# Reading a nanobody interface on the PB1 domain of auxin response factor 7

Our target was the PB1 domain of Arabidopsis thaliana auxin response factor 7: RTYTKVQKRGSVGRSIDVNRYRGYDELRHDLARMFGIEGQLEDPQTSDWKLVYVDHENDILLVGDDPWEEFVNCVQSIKILSSAEVQQMSLDGN

Our binder started as this nanobody: QVQLVESGGALVQPGGSLRLSCAASGFTVSTYLMRWYRQAPGKEREWVAGIFSRVGVESYEDSVEGRFTISRDDARNTVYLQMNSLKPEDTAVYYCAAKDAYSGRRGKDYWGQGTQVTVSS

This is the structural model for those sequences.
């Protein structure tokens, strides 16, 4: 059983089966709909949101960089991060 | 070539603090996934913390969260691990590890030689 936890700050978390998706486009569309940010995950280059995942080695990586099959085999959880969340890391690293 | 050199390990009393450094050469730390690992005698190496530069976030193993802070100094091309409220169970050799952030999961891991941290009375 391959349920994957999906989290976004300020929202109730969801569990999904990534194996039910045909690829990244379908996943991004469905997650955007679930979390009320339709249109904001579908293009990873222009979004105010980053879609990231944690793998079984605890690395945090961008969704979409790897072949789909490899992603499905290693994903442990998914996070939807705002640009503000990402930029706060740079400020805190003073 | 890529090189990582850890320093700052020492003997310290419980409750004390240490700052470990990982000086990098052959690449820019802001373009790599930078992680700290540790290995206690007779135990497997375990992940402690990481800075994930393409994402721009930091993450910590549960037992060190709130006590340890990973940070990066781009001008010195160095990653730090600030360790506060140290406990005897933090005793280990600490390793810095790097992976090219733009190679996805397939990037090669590079490791330093380690620096010893000992927490005891």
């Amino acid at each position: 059983r391959t349920y994957t936890k999906v989290q976004k700050r300020g929202s109730v978390g969801r569990s999904i089966d990534v194996n039910r998706y045909r690829g990244y486009d379908e996943l991004r569309h469905d997650l955007a709909r679930m979390f009320g940010i339709e249109g904001q995950l579908e293009d990873p280059q222009t979004s105010d949101w980053k879609l990231v995942y944690v793998d079984h080695e605890n690395d945090i990586l961008l969704v979409g960089d790897d072949p789909w099959e490899e992603f499905v085999n290693c994903v442990q959880s998914i996070k939807i991060l705002s640009s503000a969340e990402v930029q706060q890391m740079s400020l805190d690293g003073n | 070539q890529v090189q990582l050199v850890e320093s700052g390990g020492a003997l310290v009393q419980p409750g004390g603090s240490l700052r470990l450094s990982c000086a990098a050469s052959g690449f820019t730390v802001s373009t790599y996934l930078m992680r700290w690992y540790r290995q206690a005698p007779g135990k497997e190496r375990e992940w402690v913390a990481g800075i994930f530069s393409r994402v721009g976030v930091e993450s910590y193993e549960d037992s060190v969260e709130g006590r340890f802070t990973i940070s990066r100094d781009d001008a010195r091309n160095t990653v730090y691990l600030q360790m506060n409220s140290l406990k005897p169970e933090d005793t280990a050799v600490y390793y810095c590890a790097a992976k090219d952030a733009y190679s996805g999961r397939r990037g090669k891991d590079y490791w330093g030689q380690g620096t010893q941290v000992t927490v005891s009375s």

Let's begin with the site, numbering each chain sequentially rather than by an antibody scheme. The target offered an acidic surface, including Asp55, Glu57, Asp59, Asp65 and Glu70, which met basic residues from the nanobody's binding loops, CDR1, CDR2 and CDR3. It also offered a hydrophobic patch, where Val52, Ile60, Leu61, Leu62 and Met89 faced CDR2.

Each round made one swap in the running best. All structures and outcomes here came from computation, and none was measured in an experiment.

## CDR2 and the helix at target Met89

Round 1 tried Gly56Asn, which gave a poorer predicted binder and was dropped. The glycine had only grazed the target's Val86 and Met89, and with asparagine the nanobody could not be placed reliably. Perhaps the loop needed glycine's small size or backbone freedom.

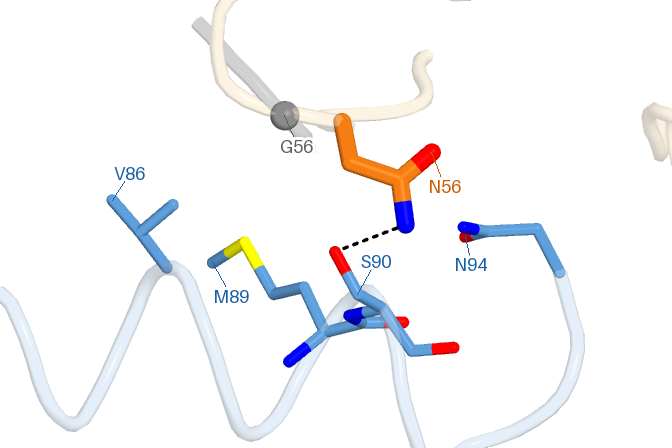
Gly56Asn, with the old residue in gray, the new in orange, and target Val86, Met89, Ser90 and Asn94 in blue. Each close-up shows one of several predicted models, with close polar atoms joined by dashes; some don't hold up in repeat predictions, and the text doesn't count them.

In round 2, Val57Ile left the prediction about level, so valine stayed. Either side chain rested against the target's Ile60 and Met89. Elsewhere, gains and losses may have cancelled: binder Gly56 gained a backbone hydrogen bond with target Ser90, while binder Arg105 lost its salt bridge to Glu57.

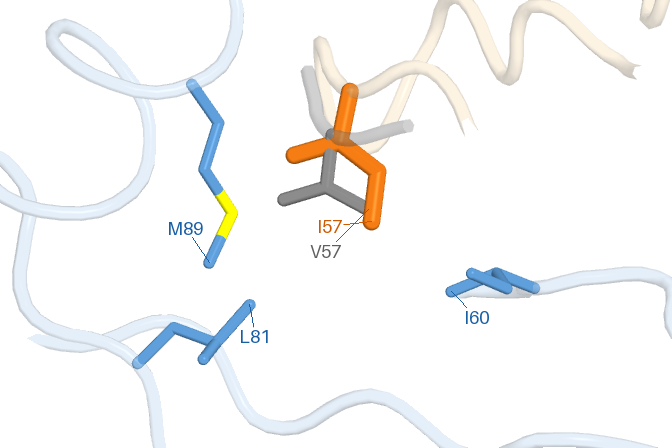
Val57Ile beside target Ile60, Leu81 and Met89.

Round 3 brought Glu58Ile, which the calculation favored, making it the running best. Glutamate had simply leaned on the target's Met89. Isoleucine formed a backbone-to-backbone hydrogen bond with that residue and lay against Leu91. A branched, nonpolar side chain plausibly suited both the leucine and the extended backbone that such pairing prefers.

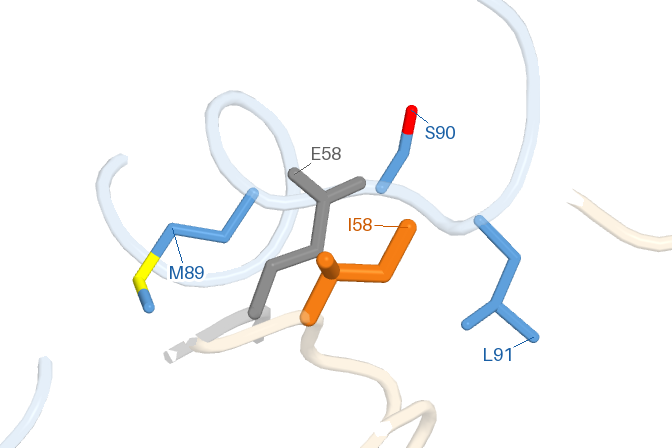
Glu58Ile with target Met89, Ser90 and Leu91.

## The loops around target Leu61

Round 4, Leu33Tyr, made little difference to the prediction and was not kept. Leucine had brushed the target's Asp59 and Leu61, and tyrosine met Leu61 more fully. However, binder Val55 lost its hydrogen bond to Lys50 and its packing against Ile60 and Leu61, possibly offsetting the gain.

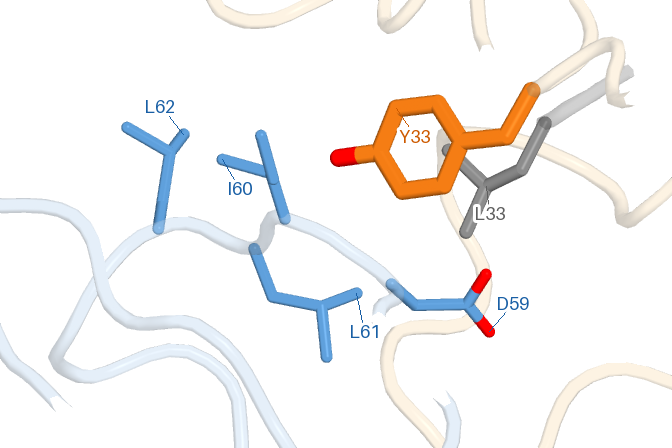
Leu33Tyr alongside target Asp59, Ile60, Leu61 and Leu62.

With Arg105Val, round 5 produced a far poorer predicted binder, and arginine stayed. It had formed salt bridges with the target's Asp55 and Glu70, made a backbone hydrogen bond to Asp66, and lain against Leu61, Asp66 and Cys74. The valine variant yielded no trustworthy complex, presumably because a short, neutral side chain could not pair with those acids.

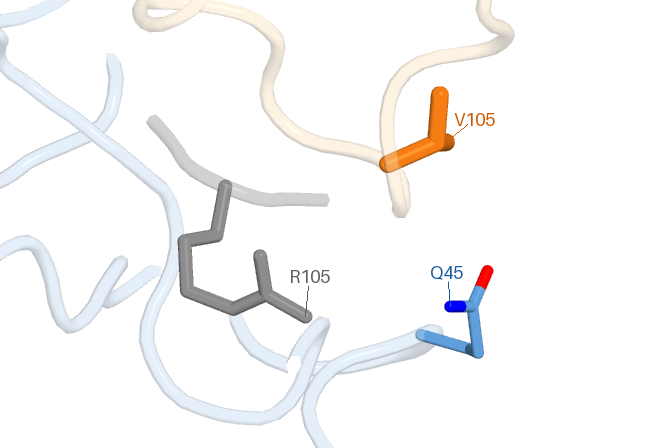
Arg105Val with target Gln45, the earlier binder superposed on the new pose.

Round 6 tested Leu33Lys. It was strongly disfavored and set aside. Where leucine had lightly touched the target's Asp59 and Leu61, lysine left the whole binding arrangement uncertain. You might have expected an acidic target to welcome it. One guess is that it crowded the binder's own positive charges, such as Arg35.

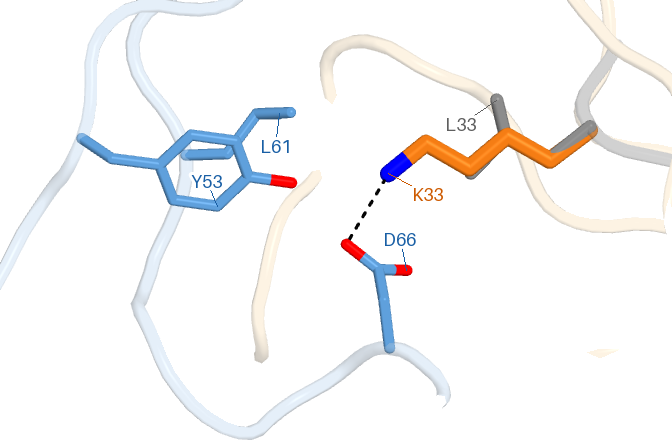
Leu33Lys with target Tyr53, Leu61 and Asp66, the earlier binder overlaid on the new pose.

In round 7, Arg105Tyr made a much poorer predicted binder and was discarded. No dependable pose emerged. Tyrosine offered bulk and a hydroxyl but, like valine, no charge, which suggested that arginine's reach to the target's acids mattered more than filling space.

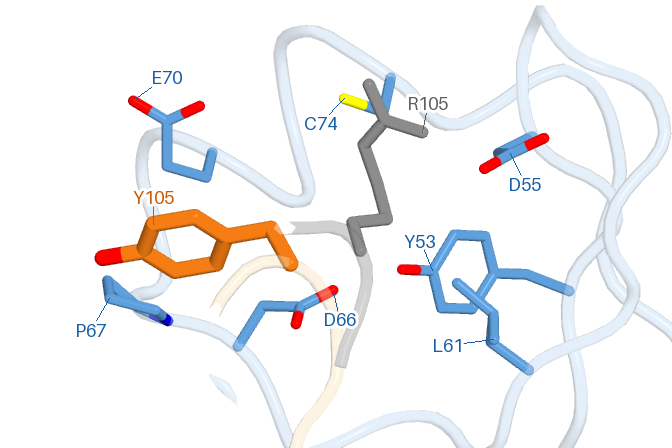
Arg105Tyr among target residues including Asp55, Leu61, Asp66, Glu70 and Cys74.

Round 8 introduced Val55Phe, which the calculation heavily disfavored, so valine remained. Valine had nestled among the target's Val52, Ile60, Leu61 and Leu62, with a backbone hydrogen bond to Lys50. With phenylalanine, the model found no convincing fit. The ring was probably too large for that space.

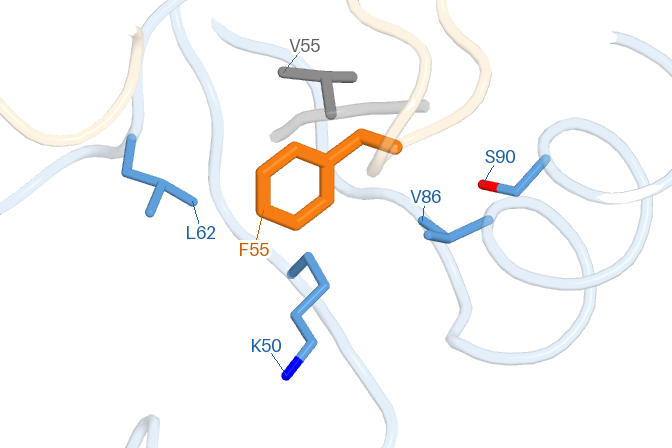
Val55Phe with target Lys50, Leu62, Val86 and Ser90, the earlier binder superposed on the new pose.

## CDR1 and CDR2 along target Ile60

Round 9 repeated Val57Ile, now next to Ile58. This time it was a better predicted binder and became the running best. Both valine and isoleucine touched the target's Ile60, Val86 and Met89, so the partners alone did not explain it. Since only Glu58Ile distinguished this background from that of round 2, it may have positioned the loop so that an extra methyl group fitted usefully.

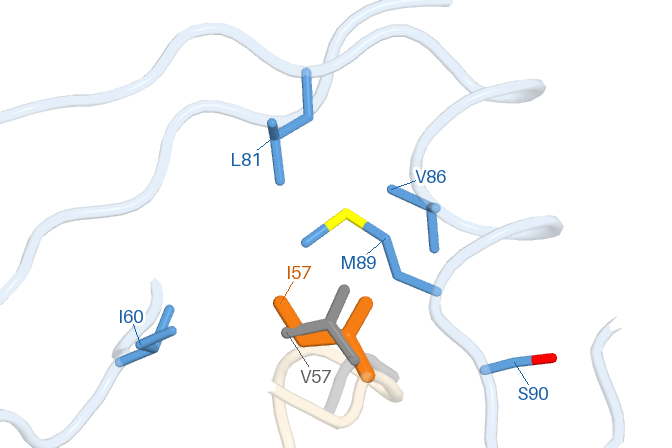
Val57Ile with target Ile60, Leu81, Val86, Met89 and Ser90.

Leu33Asn, in round 10, was favored and carried forward. In the running best, leucine had pressed against the target's Asp59. Asparagine only skimmed Ile60 and Leu61, while binder Arg54 added packing against Asp65. Removing a greasy group from beside a carboxylate may have helped, though the contacts gave no firm explanation.

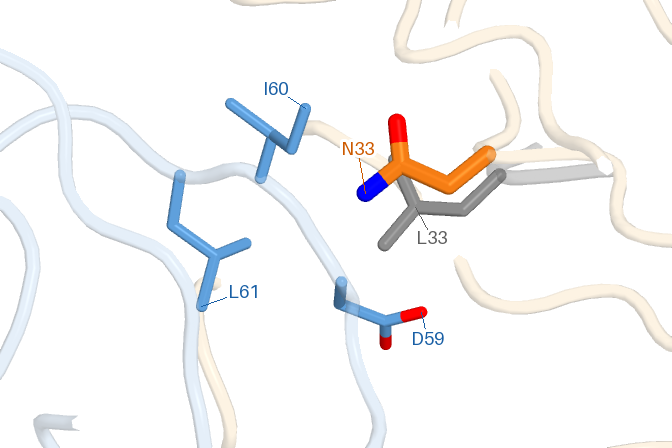
Leu33Asn beside target Asp59, Ile60 and Leu61.

Round 11 tried Arg54Asn, a far poorer predicted binder that went no further. Arginine had lain against the target's Leu62 and formed a salt bridge with Asp65. Asparagine instead hydrogen-bonded to the backbone of Ile60, and binder Val55 lost its bond to Lys50. The new hydrogen bonding apparently could not replace the charge pair and its surrounding contacts.

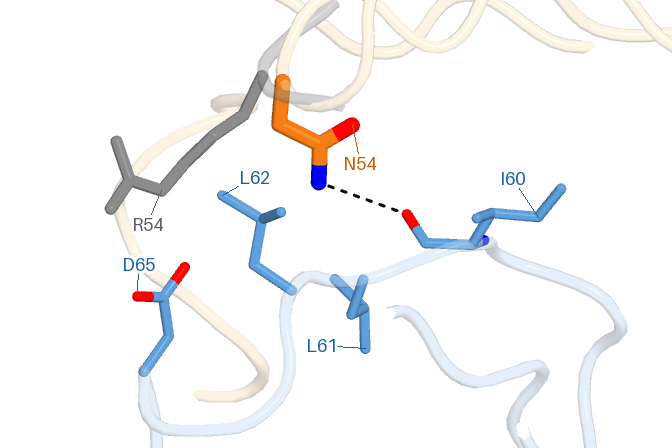
Arg54Asn with target Ile60, Leu61, Leu62 and Asp65.

For round 12, the swap was Asn33Asp, and the calculation was essentially indifferent, so asparagine stayed. Aspartate likewise made only glancing contact with the target's Ile60. Binder Arg106 gained packing while Arg35, Arg54 and Arg105 lost some. Either small polar residue seemed acceptable here.

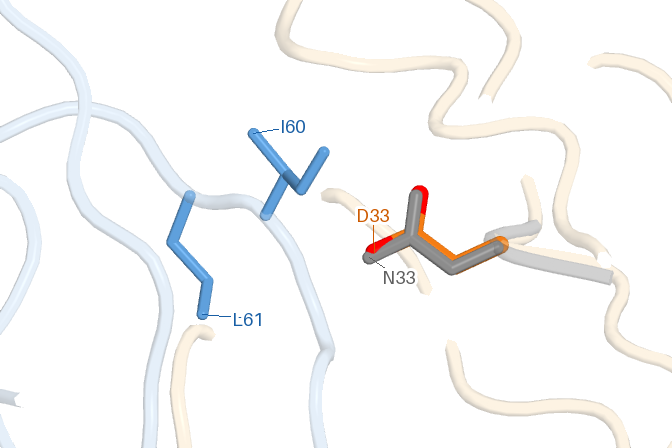
Asn33Asp near target Ile60 and Leu61.

## The CDR3 rim and the hydrophobic patch

Round 13 made Ser103Tyr, which was disfavored and left behind. Serine had no lasting contact with the target, and tyrosine scarcely reached Asp66. Although binder Asn33 gained hydrogen bonds, Arg105 lost its packing against the target's Leu61 and Asp66. The ring may have disturbed that arginine while contributing little itself.

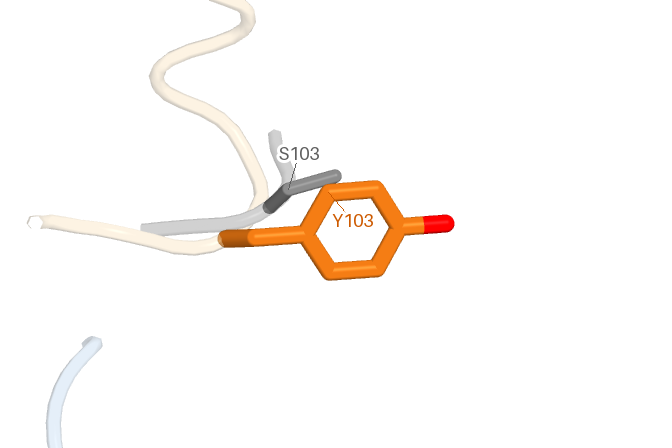
Ser103Tyr, with no target residue near enough to be drawn.

In round 14, Ile57Ser gave a much poorer predicted binder, and isoleucine was retained. It had covered the target's Ile60, Val86 and Met89, whereas serine hardly reached Ile60 and Met89. A small hydroxyl side chain likely left this hydrophobic patch underfilled.

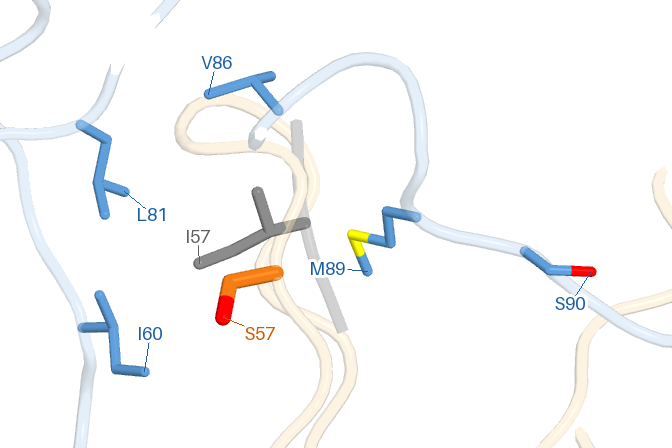
Ile57Ser with target Ile60, Leu81, Val86, Met89 and Ser90.

Round 15 tested Ile57Asn. The calculation strongly disfavored it, and the running best stood. Isoleucine's packing gave way to a complex that could not be modelled with confidence. Asparagine is closer to isoleucine in size than serine is, so polarity was probably part of the trouble.

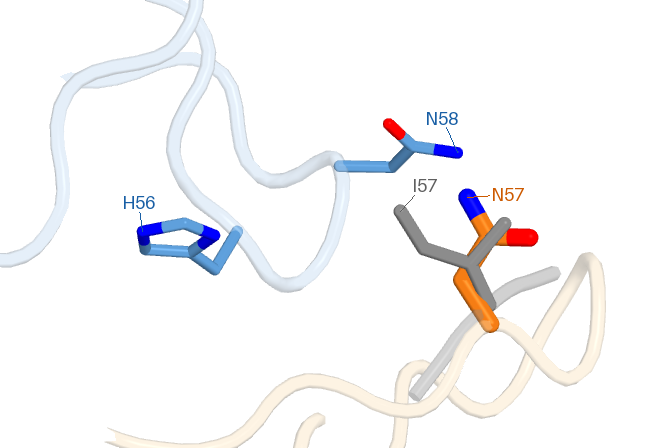
Ile57Asn with target His56 and Asn58, the earlier binder overlaid on the new pose.

## The whole interface

The best design overall carried Leu33Asn/Val57Ile/Glu58Ile. It was a far better predicted binder than the start, with a confidently modelled interface.

Its sequence was: QVQLVESGGALVQPGGSLRLSCAASGFTVSTYNMRWYRQAPGKEREWVAGIFSRVGIISYEDSVEGRFTISRDDARNTVYLQMNSLKPEDTAVYYCAAKDAYSGRRGKDYWGQGTQVTVSS

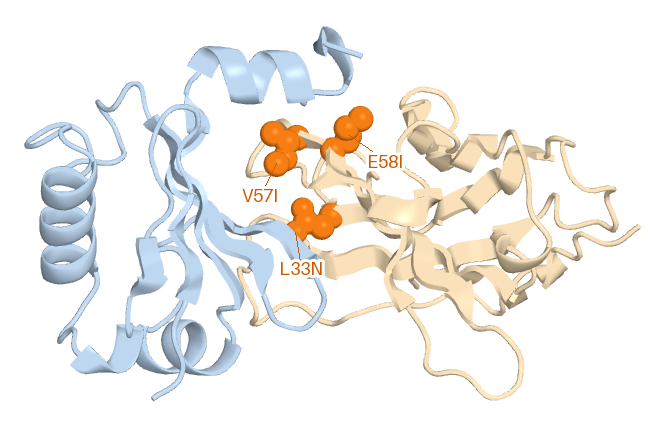
The final complex, with the target in pale blue, the binder in pale orange, and the Leu33Asn/Val57Ile/Glu58Ile side chains as orange spheres.

So what did this target want from a binder? The predictions favored long, positive side chains at binder positions 54 and 105, where arginines reached the target's Asp65 and Asp55, respectively. Binder Arg35 and Lys99 also formed salt bridges, but were never varied.

Against the hydrophobic patch, they favored branched, nonpolar residues in CDR2: a compact valine at 55, isoleucine at 58 and, with that in place, isoleucine at 57. At binder position 33, they preferred a small polar residue, asparagine or aspartate.

The things to avoid, by the same predictions, were neutral replacements for Arg54 or Arg105, lysine at 33, aromatic bulk at 55 or 103, asparagine in place of Gly56, and polar side chains at 57.